A phenylalanine on a loop of the target, a Bacillaceae head-tail adaptor protein, was the most distinctive residue of this site: side chains from the starting nanobody's framework, CDR1 and CDR3 all gathered around it. No measurements stand behind the structures or outcomes here; both are predictions.

Target sequence: MRPLRPGKYRHIVWVQKKENTRNPDGEWITEWVDFKKKFADKNPLKTEDYFKAKASNAITTTVWKMRYDSSIVGDMRIVEKDKSGNVKQSYEIVGGPLDREGLNRELEIITEAVVP

Starting nanobody: QVQLVETGGGLVQPGGSLRLSCTASGFTGYEVPANWVRQAPGKGLEWLSGINAKGTNTYYADSVKGRFTISRDNAKNTLYLQMNSLQPDDTAVYFCAKGKVEYSDSTGEWSLFLYWGQGTQVTVSS

That phenylalanine was target F51. Numbering runs sequentially along each chain, not by an antibody scheme.

## Round 1: S111N

S111N in the binder was expected to leave affinity about intact. Serine and asparagine at this CDR3 position both only grazed target L45, so there was probably little to gain or lose. The starting design stayed.

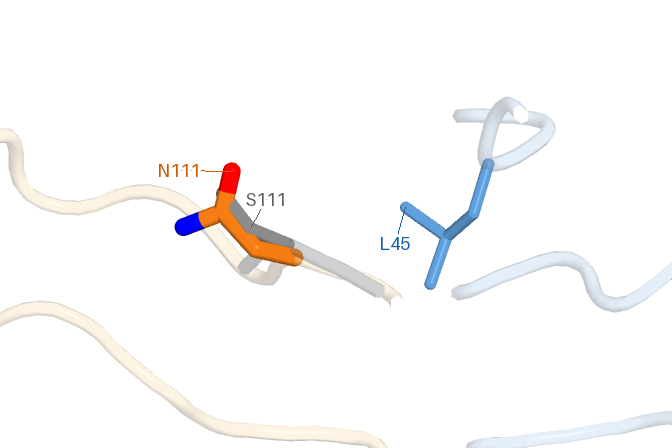
S111N beside target L45, with the old side chain gray, the new one orange and target residues blue. In every panel, a dashed line is a polar contact in that particular model; a bond that most other predictions lack is treated as absent in the text.

## Round 2: K100Y+W110Y+L112Q

Predicted binding, given K100Y+W110Y+L112Q in CDR3, dropped. Binder K100 had made no steady contact, but W110 had covered target L45, V63, L98 and I110 and hydrogen-bonded to E108, while binder L112 lay against target L45 and T47. The variant could not be placed reliably. A smaller ring and a polar amide plausibly suited this greasy patch poorly.

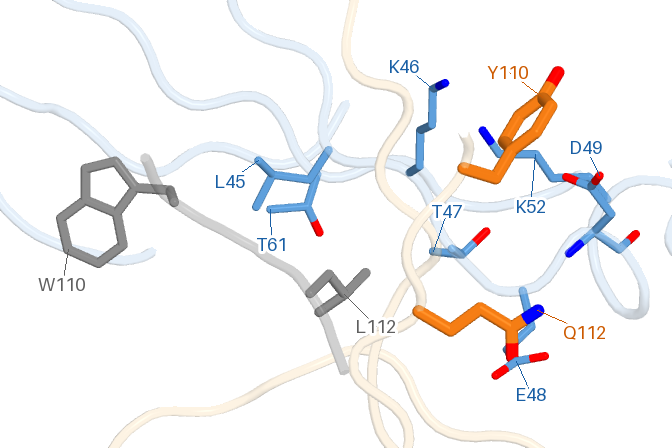
W110Y and L112Q overlaid on the earlier pose, near target L45, T47 and T61.

## Round 3: Y30L+L112I

Following Y30L+L112I, the target was predicted to be bound worse than by the starting design. Y30 in CDR1 had rested on target G95, L98 and I110. No dependable pose emerged, so the cost could have come from losing that ring, moving the branch point of binder residue 112, or both.

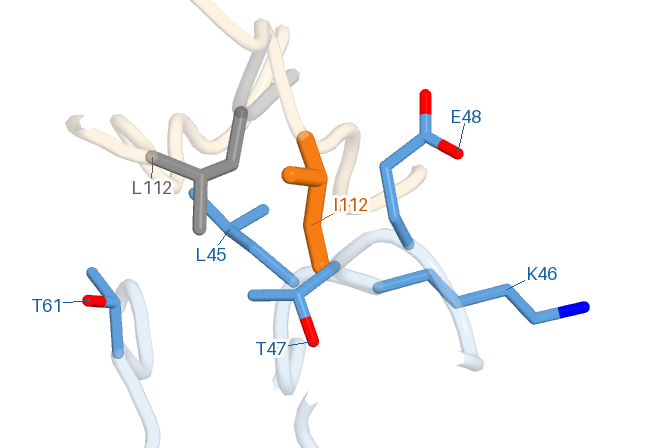
L112I overlaid on the earlier pose, near target L45, T47 and T61.

## Round 4: G99Y

With G99Y, the binder was predicted to bind more strongly. The CDR3 glycine had made no lasting contact, whereas tyrosine reached target T47 and I59, probably filling vacant space. Binder Y59 lost target I59 and V115, and binder A97 lost target F51, but the trade appeared worthwhile. G99Y was carried forward.

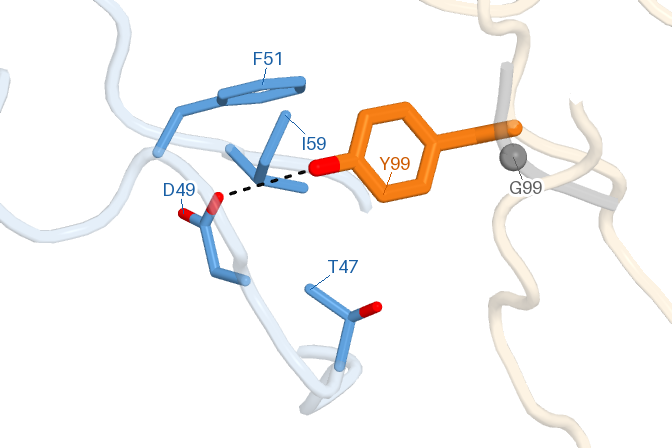
G99Y among target T47, D49, F51 and I59.

## Round 5: E31Q+Y103Q

E31Q+Y103Q was expected to lower affinity relative to the best design so far. Q31 in CDR1 gained a backbone hydrogen bond with target V94. In CDR3, however, Y103 had leaned on and hydrogen-bonded to target R100, which glutamine hardly reached, and binder W110 lost its bond to target E108. Those losses may have outweighed the gain.

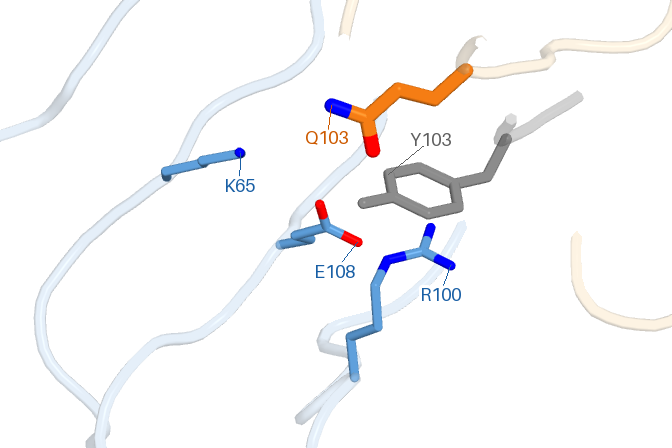
Y103Q near target K65, R100 and E108.

## Round 6: P33Y+N57Q

Computed binding rose with P33Y+N57Q. In CDR1, Y33 kept proline's contact with target I59 and added a backbone hydrogen bond to E112, perhaps because replacing proline frees a backbone NH. In CDR2, the longer Q57 hydrogen-bonded to the backbone of target V115, which asparagine had only brushed. Both changes were kept, their separate shares unknown.

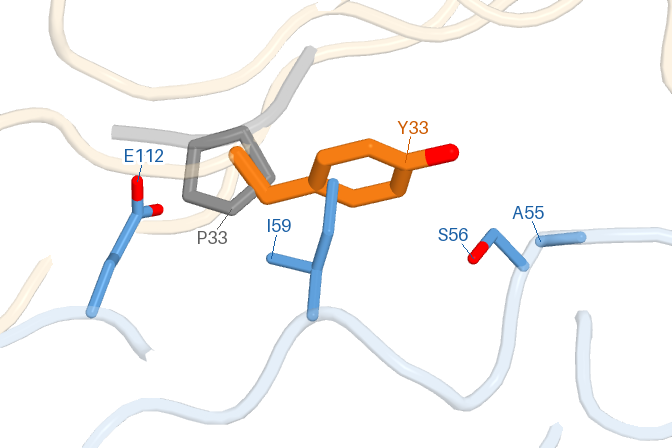
P33Y near target A55, S56, I59 and E112.

## Round 7: T56N

Following T56N, the target was predicted to be bound about as well as by the best design so far. This CDR2 change turned a glancing contact with target E92 into a hydrogen bond, which may merely have replaced bonds to water. It was not kept.

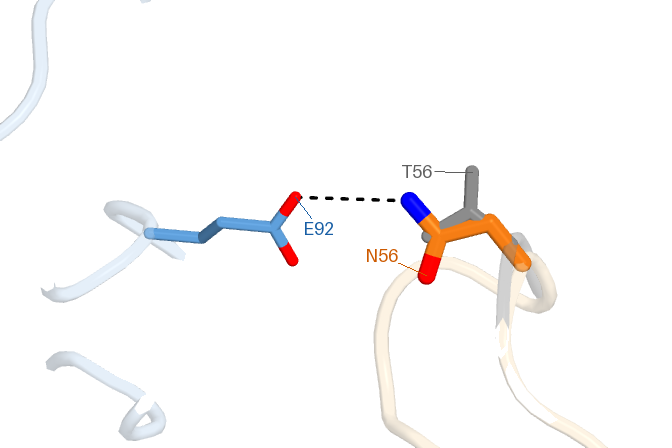
T56N beside target E92.

## Round 8: V32L

With V32L, the binder was expected to bind about as strongly. This CDR1 side chain moved from target E112 to V94, apparently exchanging one contact for another. Valine stayed.

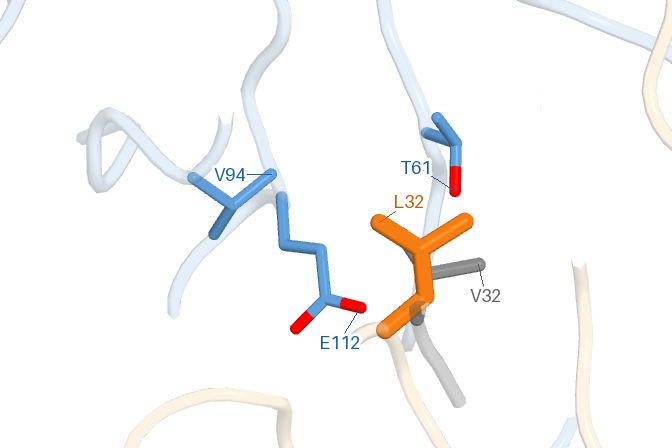
V32L near target T61, V94 and E112.

## Round 9: V32T+A53T+Y99F

V32T+A53T+Y99F was expected to lower affinity. Binder T32 shifted from target E112 to T61, and T53 in CDR2 added a hydrogen bond to target E112. Binder F99 retained target F51 but lost T47, both of which tyrosine had by then been touching. The missing hydroxyl or the added polarity at binder 32 and 53 could have been responsible.

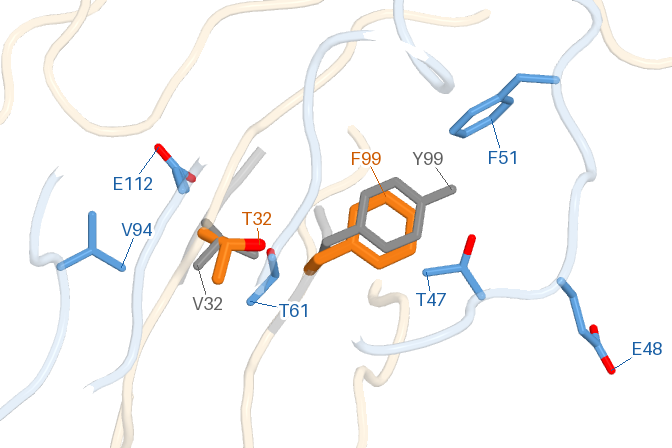
Y99F and V32T with target T47, F51, T61 and E112.

## Round 10: A53L+T56V+Y99T

Modelled binding, given A53L+T56V+Y99T, dropped sharply, and no reliable pose was found. Binder A53 had sat against target V94 with its backbone bonded to E112, so leucine may have crowded that spot. Threonine probably lacked the reach of binder Y99, and valine removed a hydroxyl near target E92.

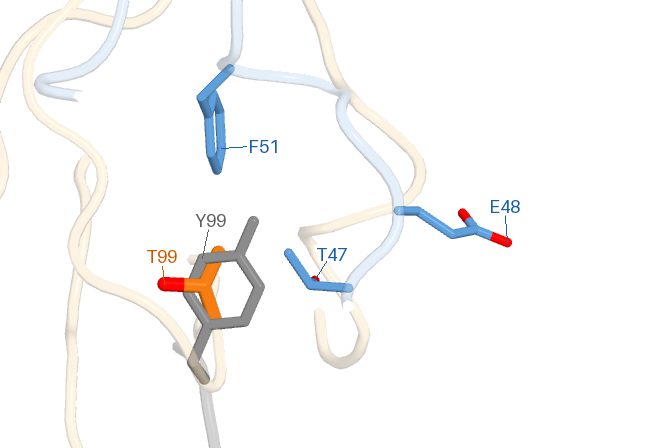
Y99T overlaid on the earlier pose, near target T47, E48 and F51.

## Round 11: Y103F+S111I+L114Y

Following Y103F+S111I+L114Y in CDR3, predicted binding roughly matched the best design so far, which stayed. Binder F103 still lay against target R100 without the hydrogen bond, suggesting that the ring mattered more than the hydroxyl. Binder I111 only skimmed target L45, and binder Y114 had less contact with target F51 than leucine had.

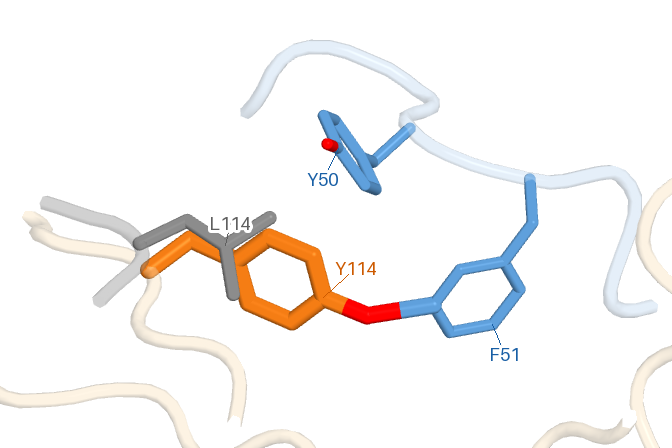
L114Y beside target Y50 and F51.

## Round 12: A53L+Y99A+S111M

With A53L+Y99A+S111M, the binder was predicted to bind far less strongly. Binder A99 lost target T47 and F51, and binder M111 made no steady contact. Binder L53 still met target V94, but both it and binder Y33 lost their backbone bonds to target E112. As in round 10, enlarging residue 53 and shrinking residue 99 came together, so either could have driven the loss.

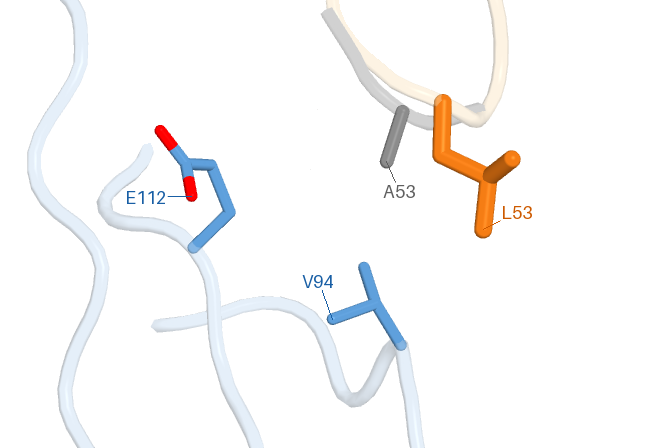
A53L beside target V94 and E112.

## Round 13: V32M+K54R+T56S

V32M+K54R+T56S was expected to raise affinity. Where valine had rested on target E112, the long, flexible methionine also reached T61, V94 and I110. In CDR2, R54 kept lysine's hydrogen bond to the backbone of target I93 and added one to that of G74, as arginine's several donors allow. Binder S56 bonded to target E92. All three were carried forward, though none was tested alone.

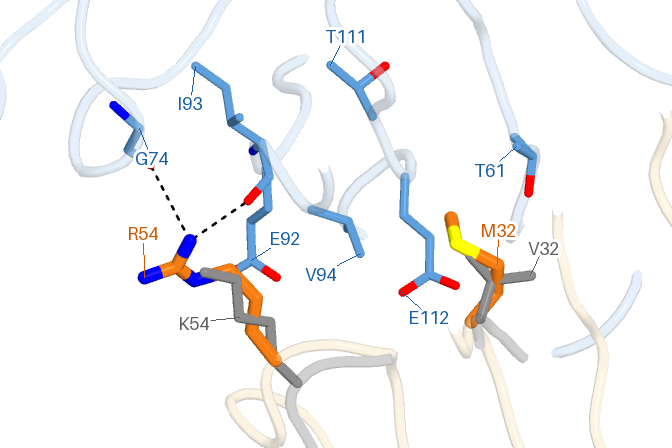
V32M and K54R with target T61, G74, E92, I93, V94 and E112.

## Round 14: E31I+V101A+D105E

Predicted binding dropped with E31I+V101A+D105E. Binder I31 made a backbone bond with target V94, while CDR3 position 105 stayed out of steady contact. Binder A101 kept target I110 but lost L45, and binder M32 lost target T61 and I110. Looser packing may have contributed.

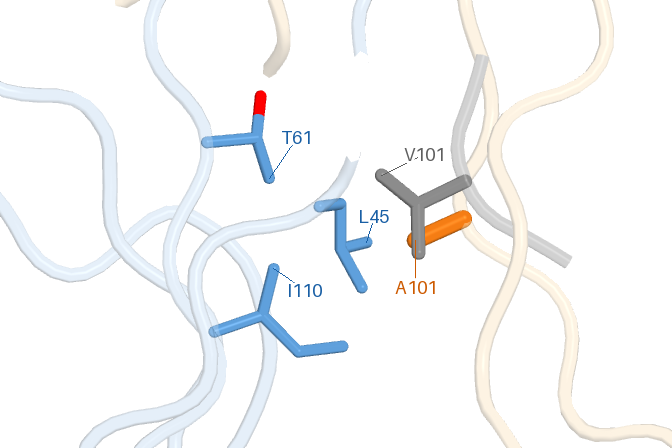
V101A near target L45, T61 and I110.

## Round 15: E31I+F113K

Following E31I+F113K, the target was predicted to be bound worse than by the best design so far. Binder residue 31 only grazed target V94 before and after, and K113 in CDR3 gave up a faint contact with target T47. The effect may have been indirect, since binder M32 came away from target V94, I110 and E112.

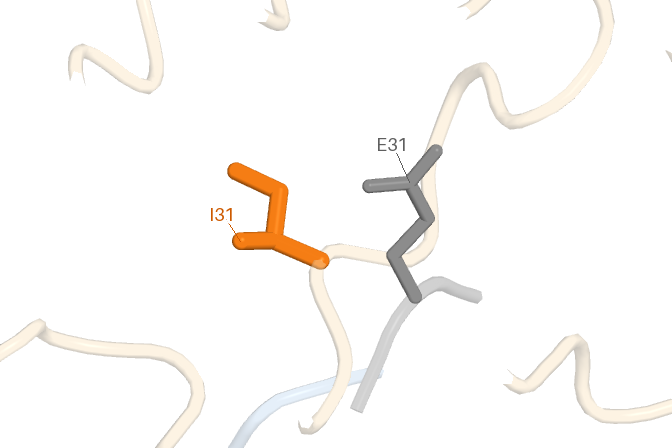
E31I, with no target residue close enough to draw.

## Round 16: A34S+V101A

With A34S+V101A, the binder was expected to bind about as strongly, and neither change was kept. Position 34 in CDR1 had no steady contact either way. Binder A101 loosened its hold on target L45 and I110, so valine's packing seemed dispensable here, though new contacts elsewhere may have compensated.

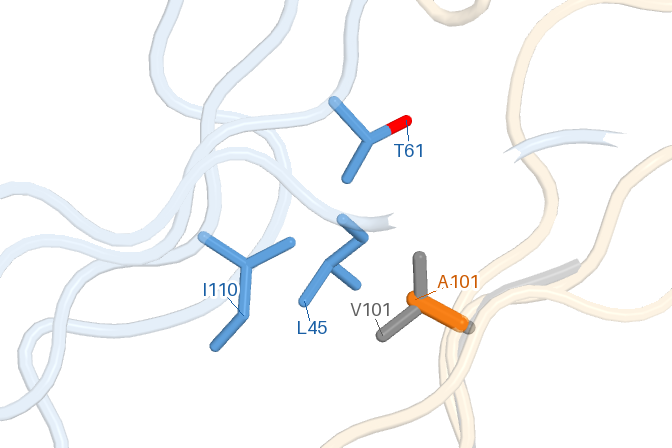
V101A beside target L45, T61 and I110.

## Round 17: E31I+V101A

E31I+V101A was expected to lower affinity greatly. Binder I31 had no steady contact, and A101 kept only target I110. Binder N35 and A97 lost target F51, and binder N52 lost its bond to target E92. Since V101A had been tolerated alongside A34S, suspicion fell on E31I, although glutamate's slight contact did not explain why.

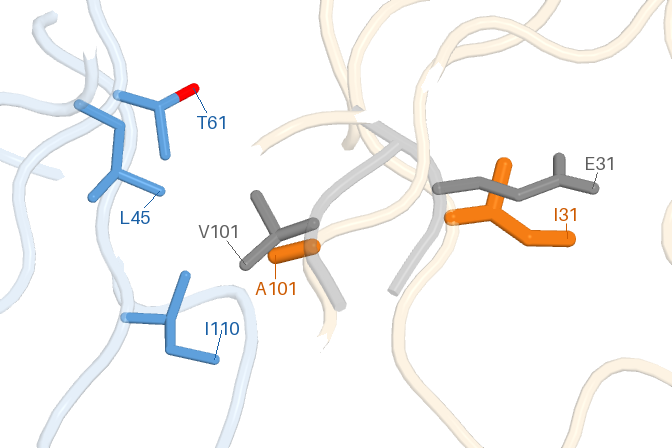
V101A and E31I with target L45, T61 and I110.

## The best design and what the target wants

The best design overall came from round 13 and carried V32M+P33Y+K54R+T56S+N57Q+G99Y. It was predicted to bind far better than the start, with a confidently modelled interface.

Final nanobody: QVQLVETGGGLVQPGGSLRLSCTASGFTGYEMYANWVRQAPGKGLEWLSGINARGSQTYYADSVKGRFTISRDNAKNTLYLQMNSLQPDDTAVYFCAKYKVEYSDSTGEWSLFLYWGQGTQVTVSS

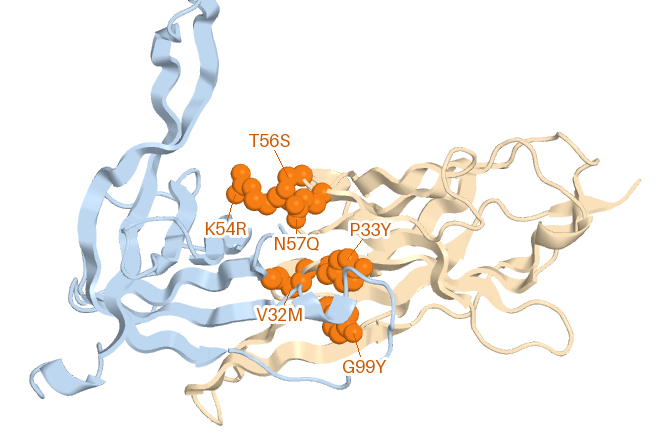
The final complex, with the target pale blue, the binder pale orange and side chains that differ from the start as orange spheres.

The predictions favored enclosing target F51 with binder N35, V37, W47, A97, L114 and W116, plus a tyrosine at 99 that also reached target T47. The hydrophobic patch around target L45 and I110 suited binder W110 and L112, with Y30 alongside, and target R100 suited an aromatic ring at binder 103.

Around target V94 and E112, they favored binder methionine at 32, tyrosine at 33 and alanine at 53, the last two bonding through their backbones. Binder R54, S56 and Q57 supplied hydrogen bonds to target E92 and nearby backbone, though their benefit was seen only in combinations.

They disfavored combinations that shrank the aromatic side chains at binder 30, 99 or 110, removed the ring at 103, or enlarged A53. Every variant replacing binder E31 also fared worse, so the predictions favored keeping that glutamate despite its scant contact with the target.